Researcher: How does the starting design, an antibody Fv, sit on its target, a thioredoxin-dependent peroxiredoxin from Glycomyces?

Target: MDTGDTAPAFTLADETGTPRSLDELLESGPVVLFFYPQAMTPGCTAEACHFRDLAADFQAAGATPVGISTDTVDRQAAFAAKHSFGYPLLSDPEGKIAEAFDVRRKLGIVGTKRKTFVIGEGRTVLGAFKSELNMNAHADKALELLKSR

Starting design: VH: DVQLQESGPSLVKPSQTLSLTCSVTGDSITHNNWSWIRKFPGNRLEYMGYVDYNGRTNYNPSLKSRISITRDTSKNQYYLDLNSVTTEDTATYYCANLFRGYWGQGTLVTVSA VL: DIVLTQSPATLSVTPGNSVSLSCRASQSVERFLHWYQQKSHESPRLLIKFKSTLASGIPSRFSGSGSGTDFTLSINSVETEDFGMYFCQQNFSKTVTFGGGTKLEIK

Modelled complex:
Amino acid sequence: MDTGDTAPAFTLADETGTPRSLDELLESGPVVLFFYPQAMTPGCTAEACHFRDLAADFQAAGATPVGISTDTVDRQAAFAAKHSFGYPLLSDPEGKIAEAFDVRRKLGIVGTKRKTFVIGEGRTVLGAFKSELNMNAHADKALELLKSR
Amino acid sequence: DVQLQESGPSLVKPSQTLSLTCSVTGDSITHNNWSWIRKFPGNRLEYMGYVDYNGRTNYNPSLKSRISITRDTSKNQYYLDLNSVTTEDTATYYCANLFRGYWGQGTLVTVSA
Amino acid sequence: DIVLTQSPATLSVTPGNSVSLSCRASQSVERFLHWYQQKSHESPRLLIKFKSTLASGIPSRFSGSGSGTDFTLSINSVETEDFGMYFCQQNFSKTVTFGGGTKLEIK
């Protein structure tokens, strides 16, 4: 899954148990969909908190951050309650959406790669960013792309 | 432990506004979605609407012209207003967090002249 | 609106026997189907969420199965405290709906 591709449609429960579809989320502008390996870990926490701390910048760009992992709805709810992210955390417990975005880890390793997609109208991927070590890069690069449009 | 408690009148006259309060303890109403559900005589349950953690609302279309759900985060309360009631609005009214499975005790509201 | 049709309307059972309750959706709700119990003079109690996940504190004799449009709540070895009303509920669509209920009563 890369720039110019059409992202797959999906509907997943967010941390409140509410179904969220990619097409519905896109009605309010671009979606910054960031995959993280596991809720409540230091790296995932740092990444998700950085997206939260940039909320005003994403709002000004007309974009919605959306987190996604293979954690259960209950674990995503606990994660959101602890950190007050203010954006949806999607639960993909079977990893089907991670597989569709080609971010599933190989050789039976559980979890997902740390990768971020900026998705626009028609589910067009406007940018894709991969960084396992720089937790701030995902939000920062997404904002750079959104501002350059 | 999360607890929800409905309060308000038990009798409302036709054409008036039914107003109920849900008081929540043990969790913040800025976490998750908070709903109003009613149960009619004959055991039929109807979703009325919710207010989300950002204060946005979602209403059952069948009630859209008559319903308002609001909140006061400083009191940790959320509210139901149902305008222009008729005897068909007689029901037991519940506040609830559907995902977490938390429900109030329910309050019977009778609409009668 | 998505209509949930529950059957049977009433199910009579001797304690110790097993039962299955049916919920059929008018269109696919994927896994967004949940089950509630309501005993007389009590509030609804969540039993099963997302078709098959047991809610906290619910005994393992309860289980849920199905997908898409056809869902089943199973109670293995019914106990006397299990009698009451059972409702299915979907939240796949923006408008949450409930089934008409199944009354589980002593035979």
């Amino acid at each position: 899954m890369d720039t110019g591709d059409t992202a797959p449609a999906f509907t997943l429960a967010d941390e409140t148990g509410t179904p969220r579809s990619l097409d519905e989320l896109l009605e309010s502008g671009p979606v910054v969909l960031f995959f993280y390996p596991q809720a409540m870990t230091p790296g995932c926490t740092a990444e998700a908190c950085h997206f939260r701390d940039l909320a005003a910048d994403f709002q000004a760009a007309g974009a919605t951050p959306v987190g996604i992992s293979t954690d259960t709805v209950d674990r995503q709810a606990a994660f959101a309650a602890k950190h007050s992210f203010g954006y949806p955390l999607l639960s993909d417990p079977e990893g089907k959406i991670a597989e569709a975005f080609d971010v599933r880890r190989k050789l039976g390793i559980v979890g997902t790669k740390r990768k971020t997609f900026v998705i626009g109208e028609g589910r067009t991927v406007l940018g894709a960013f991969k960084s396992e070590l720089n937790m701030n890069a995902h939000a920062d690069k997404a904002l750079e792309l959104l501002k350059s449009r | 432990d999360v607890q929800l408690q409905e309060s308000g009148p038990s009798l409302v006259k036709p054409s008036q506004t039914l107003s109920l309060t849900c008081s929540v303890t043990g969790d913040s109403i800025t976490h998750n979605n908070w709903s109003w559900i009613r149960k009619f005589p004959g055991n039929r349950l109807e979703y009325m609407g919710y207010v989300d953690y950002n204060g946005r609302t979602n209403y059952n279309p069948s009630l859209k012209s008559r319903i308002s759900i609001t909140r006061d985060t400083s009191k940790n309360q959320y509210y139901l207003d149902l305008n222009s009631v008729t005897t068909e609005d007689t029901a037991t009214y519940y506040c609830a967090n559907l995902f977490r499975g938390y429900w109030g005790q329910g309050t019977l509201v009778t609409v009668s002249a | 609106d998505i209509v949930l049709t529950q059957s049977p309307a009433t199910l009579s059972v001797t304690p110790g026997n097993s039962v299955s309750l049916s919920c059929r959706a008018s269109q696919s709700v994927e896994r967004f189907l949940h089950w509630y119990q309501q005993k007389s003079h009590e509030s609804p109690r969540l039993l099963i969420k997302f078709k098959s996940t047991l809610a906290s504190g619910i005994p393992s004799r309860f289980s849920g199965s199905g997908s898409g449009t056809d869902f089943t709540l199973s109670i293995n070895s019914v106990e006397t405290e299990d009698f009451g009303m059972y409702f299915c509920q979907q939240n796949f669509s923006k408008t949450v709906t409930f089934g008409g209920g199944t009354k589980l009563e002593i035979k």

Modeller: Every structure and binding outcome here comes from computation, not experiment. HC and LC mark the binder's heavy and light chains, each numbered sequentially.

HC N32, Y53 and F99 gather around target T16, and HC N33 hydrogen-bonds to target T16 and T18. LC F32 lies against target A13 and P19, and LC F50 against target A13 and V73. LC N91 hydrogen-bonds to the backbone of target G17, while LC K49 and K94 form salt bridges with target D74 and E24, respectively.

Researcher: LC F32Y adds a hydroxyl to the ring over target A13 and P19. Which way does predicted affinity shift?

Modeller: Sharply downward. The mutant has no reliable pose, so I can only infer that the hydroxyl is hard to accommodate against these nonpolar residues. The starting sequence remains the working design.

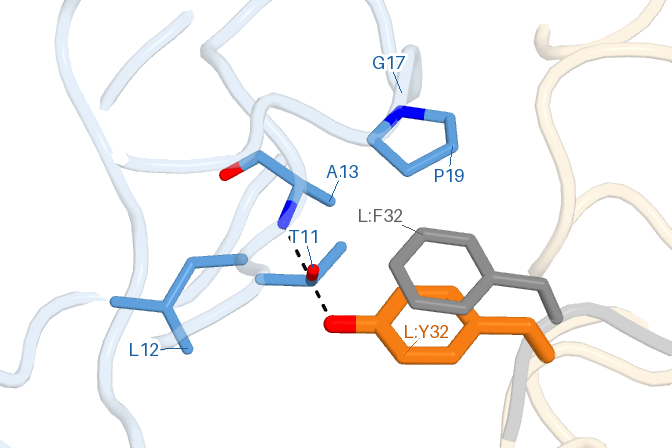
LC F32Y, with the old side chain gray, the new one orange, and target T11, L12, A13, G17 and P19 blue. In every panel, a dashed line is a polar contact in that particular model; the text follows the consensus of the predictions, so the two can differ.

Researcher: HC R100F and LC R31Q together replace arginines that make no steady target contact. Do they weaken predicted binding?

Modeller: No, they strengthen it in the model, and both enter the working design. HC F100 rests on target A77, LC Q31 grazes target A13, and HC F99 gains contact with target D74, though LC K94 loses its salt bridge. Covering alanine with a nonpolar ring plausibly helps, but neither replacement can be credited alone.

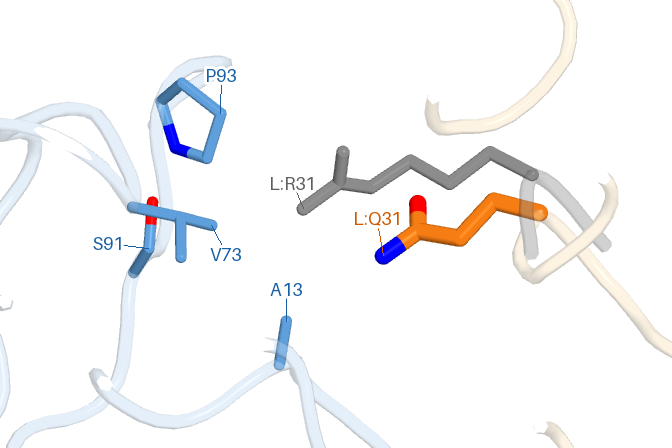
LC R31Q with target A13, V73, S91 and P93.

Researcher: In this background LC F32 touches target T11, A13 and P19. Does LC F32Y impair modelled binding here?

Modeller: Yes, predicted binding is severely impaired, again without a dependable pose. The apparent intolerance of the hydroxyl holds in both backgrounds, and phenylalanine stays.

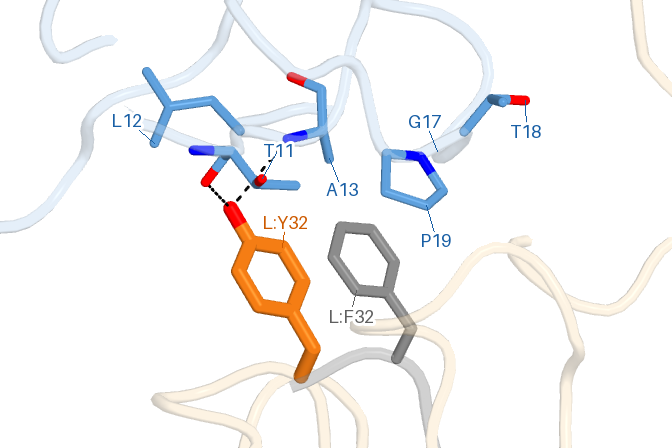
LC F32Y with target T11, A13, T18 and P19.

Researcher: LC F32L puts leucine at the position covering target T11, A13 and P19. Is complex formation predicted to be favoured or disfavoured?

Modeller: Strongly disfavoured, so it is dropped. No trustworthy pose emerges. Leucine is nonpolar too, which suggests that the ring's size and flat shape also matter.

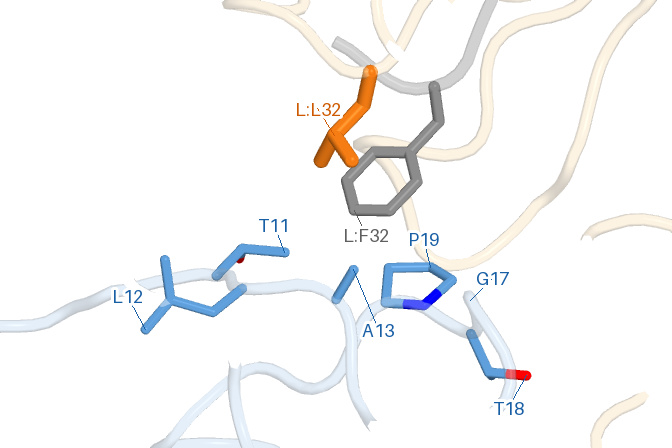
LC F32L beside target T11, L12, A13 and P19.

Researcher: HC Y53K replaces a tyrosine resting on target T16. What is the predicted binding consequence?

Modeller: Improvement. HC K53 forms a salt bridge with target E15, and LC K94 regains its bridge to target E24. A flexible, positive side chain probably suits this acidic loop position. The lysine joins the working design.

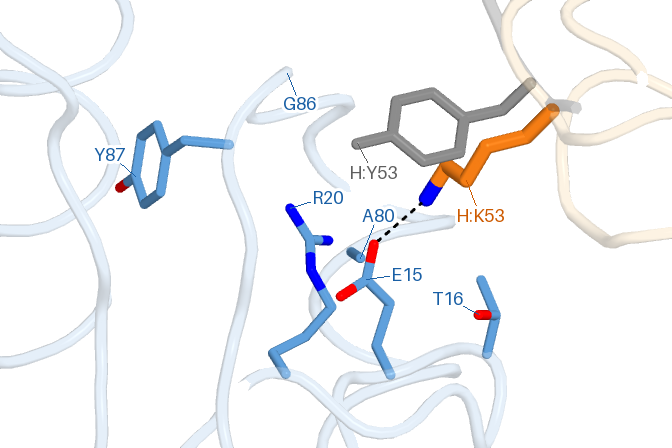
HC Y53K with target E15, T16, G86 and Y87.

Researcher: LC F32N and LC F50S put small polar groups in place of rings that share target A13, the former also touching target T11 and P19, the latter target V73. Where does expected affinity go?

Modeller: Steeply downward, and neither is kept. The mutant has no credible pose. Lost nonpolar cover around target A13 is a likely cause, though the replacements' effects cannot be separated.

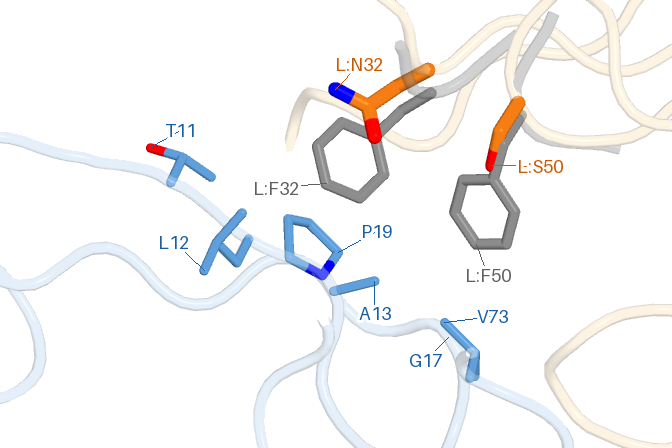
LC F32N and F50S laid onto the earlier design's pose, with target T11, A13, P19 and V73.

Researcher: HC K53 pairs with target E15, and LC N91 hydrogen-bonds to the backbone of target G17. Do HC K53R and LC N91S together weaken predicted binding?

Modeller: Yes, they do, so the working design stands. HC R53 keeps the salt bridge, but LC S91 only brushes target P19. LC F92 settles against target T11, while HC H31 loses its contact with target A81. Serine may be too short for the backbone hydrogen bond, although the arginine could share the blame.

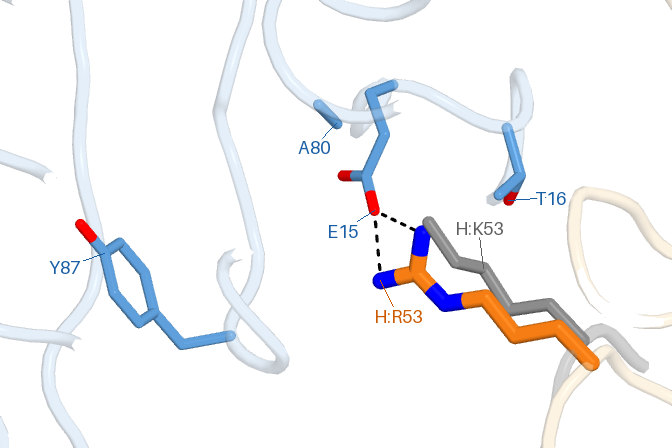
HC K53R with target E15, T16, A80 and Y87.

Researcher: LC F32T swaps the ring on target T11, A13 and P19 for a short, branched side chain. Does it impair computed binding?

Modeller: Yes, greatly, and it is discarded. LC T32 has no lasting target contact and the pose shifts, with LC Q31 hydrogen-bonding to target E94 and HC H31 leaving target A81. The ring seems to help hold the binder in position.

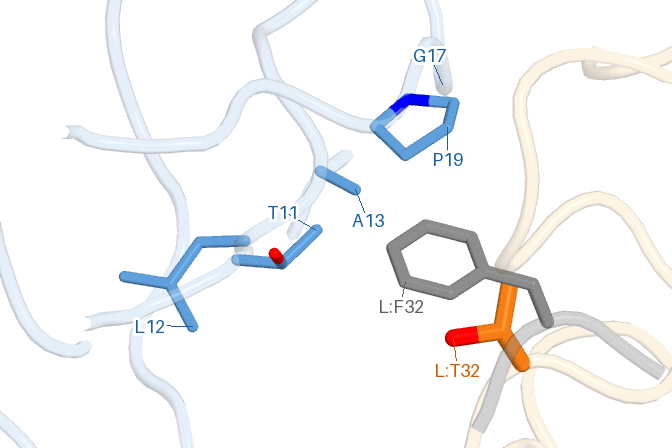
LC F32T with target T11, A13, G17 and P19.

Researcher: LC F92L changes a residue that only skims target T11 and P19. Does the prediction favour or disfavour complex formation?

Modeller: Neither; it looks about the same, and the working design keeps LC F92. Leucine skims the same residues, suggesting a peripheral position. The bridge from LC K94 to target E24 disappears at little apparent cost.

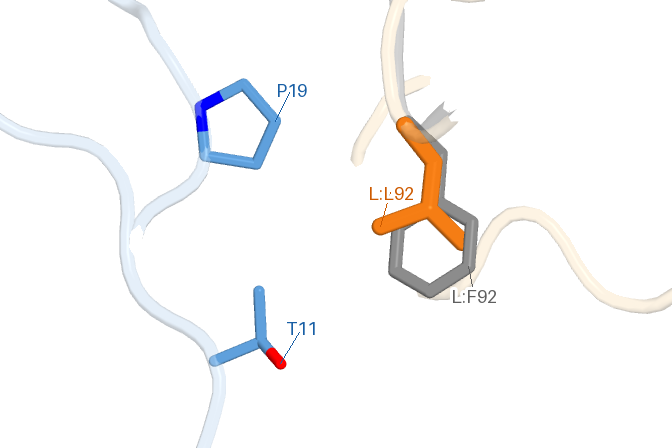
LC F92L with target T11 and P19.

Researcher: HC N33P replaces an asparagine that lies against target T16 and hydrogen-bonds to it and to target T18. What is the expected effect on binding, briefly?

Modeller: Essentially none, and it is not carried forward. Proline still touches target T16, without the hydrogen bonds. LC F92 gains contact with target T11, while HC H31 parts from target A81 and LC K94 from target E24. Those hydrogen bonds may offer little advantage over bonds to water, but the contacts alone do not explain the tolerance.

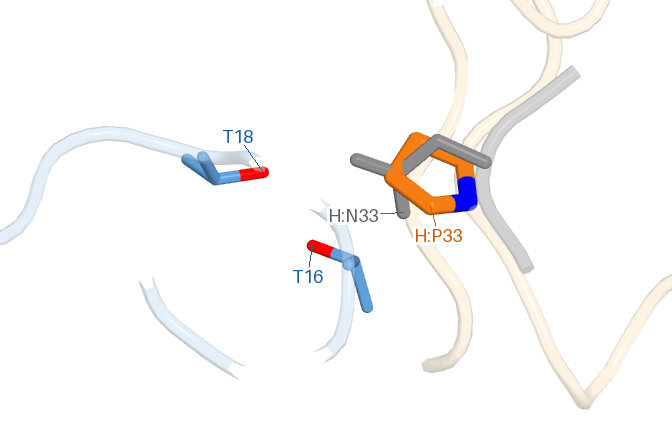
HC N33P with target T16 and T18.

Researcher: LC F32Q substitutes a flexible amide for the ring covering target T11, A13 and P19. In which direction does modelled affinity move?

Modeller: Far downward, so phenylalanine remains. LC Q32 makes only glancing contact with target A13 and G17. HC K53 gains contact with target T16, and HC H31 loses target A81. A polar amide is presumably a poor match for this largely nonpolar patch.

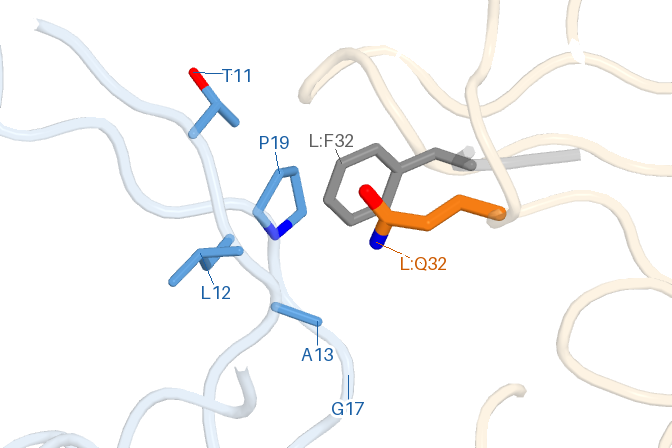
LC F32Q with target T11, A13, G17 and P19.

Researcher: HC F99V shrinks a side chain touching target T16, G17, V73 and D74. Does it weaken predicted binding?

Modeller: No, binding is predicted to strengthen, and valine enters the working design. It keeps target T16 and G17 but gives up target V73 and D74. The contacts do not explain the gain; perhaps the ring crowds this spot.

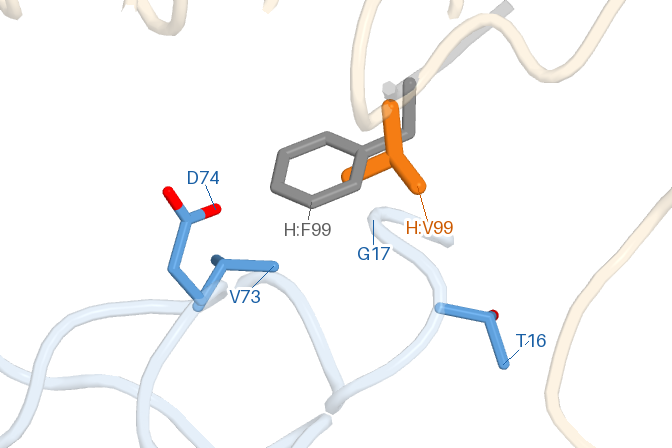
HC F99V with target T16, G17, V73 and D74.

Researcher: HC H31 rests on target A81, and LC F50 on target A13 and V73. Do HC H31F and LC F50P together impair modelled binding?

Modeller: Yes, severely, and both are dropped. HC F31 still meets target A81, but LC P50 holds no stable contact. LC N91 and F92 gain contact with target P19 and T11, respectively. Losing the LC ring, or constraining its loop with proline, is the likelier cause, but neither replacement is tested alone.

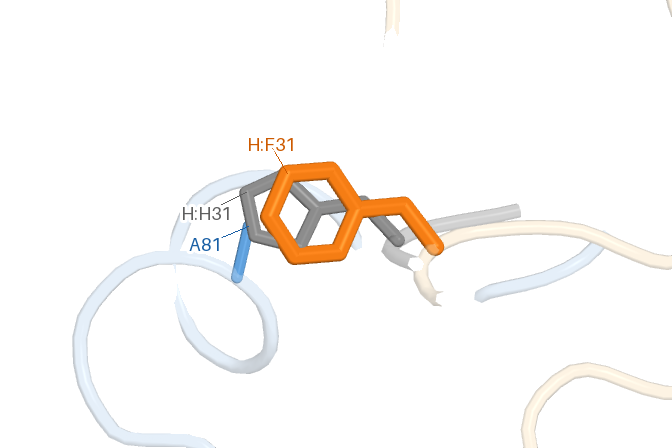
HC H31F with target A81.

Researcher: LC F32 now covers target T11, L12, A13 and P19. Is complex formation expected to be favoured or disfavoured by LC F32I?

Modeller: Heavily disfavoured, leaving the working design unchanged. LC I32 scarcely reaches target T11. LC F92 gains contact there, and HC H31 loses target A81. As with leucine, an aliphatic side chain apparently cannot stand in for the flat ring.

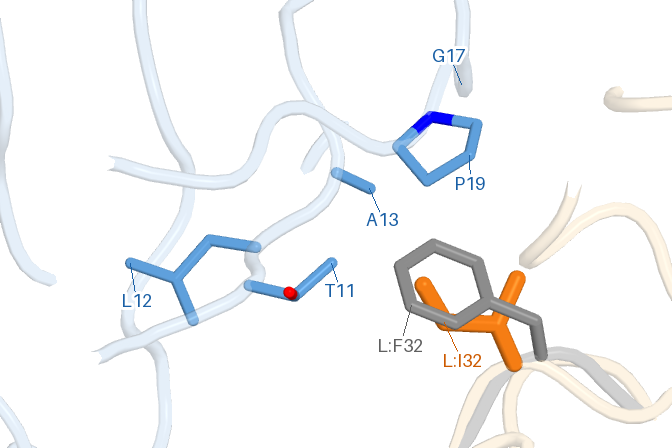
LC F32I with target T11, L12, A13 and P19.

Researcher: Which design is best overall?

Modeller: The one carrying HC Y53K, F99V and R100F with LC R31Q. Its predicted binding is far better than the starting design's, and its interface is modelled with confidence.

Final design: VH: DVQLQESGPSLVKPSQTLSLTCSVTGDSITHNNWSWIRKFPGNRLEYMGYVDKNGRTNYNPSLKSRISITRDTSKNQYYLDLNSVTTEDTATYYCANLVFGYWGQGTLVTVSA VL: DIVLTQSPATLSVTPGNSVSLSCRASQSVEQFLHWYQQKSHESPRLLIKFKSTLASGIPSRFSGSGSGTDFTLSINSVETEDFGMYFCQQNFSKTVTFGGGTKLEIK

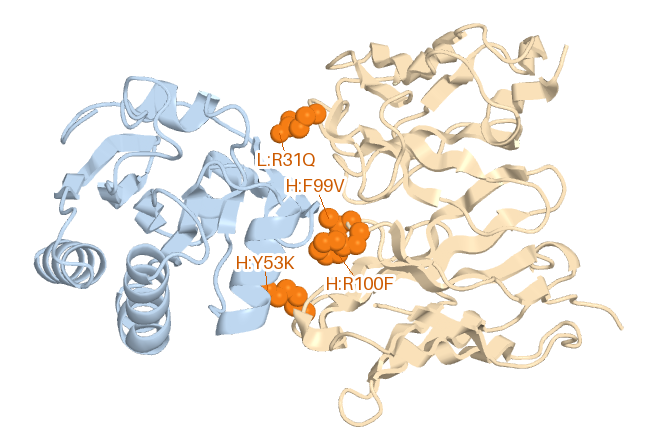
The whole final complex, with the target pale blue, the binder pale orange, and side chains that differ from the start as orange spheres.

Researcher: What does this target want from a binder?

Modeller: Above all, the predictions favour phenylalanine at LC 32, spread across target strand residues T11, L12, A13 and P19. They also favour lysine at HC 53, opposite target E15, and compact valine at HC 99, against target T16 and G17.

Paired replacements give less certain support for a ring at LC 50 over target A13 and V73, a ring at HC 100 against target D74 and A77, and amides at LC 31 and 91 that hydrogen-bond to the target backbone at T11 and G17, respectively. LC K49 retains its salt bridge to target D74, though its importance is untested.

HC 33 tolerates proline, LC 92 tolerates leucine, and the bridge to target E24 looks dispensable. The predictions argue most strongly against disturbing the aromatic cover around target A13, especially at LC 32, whether by adding a hydroxyl or substituting an aliphatic or polar side chain.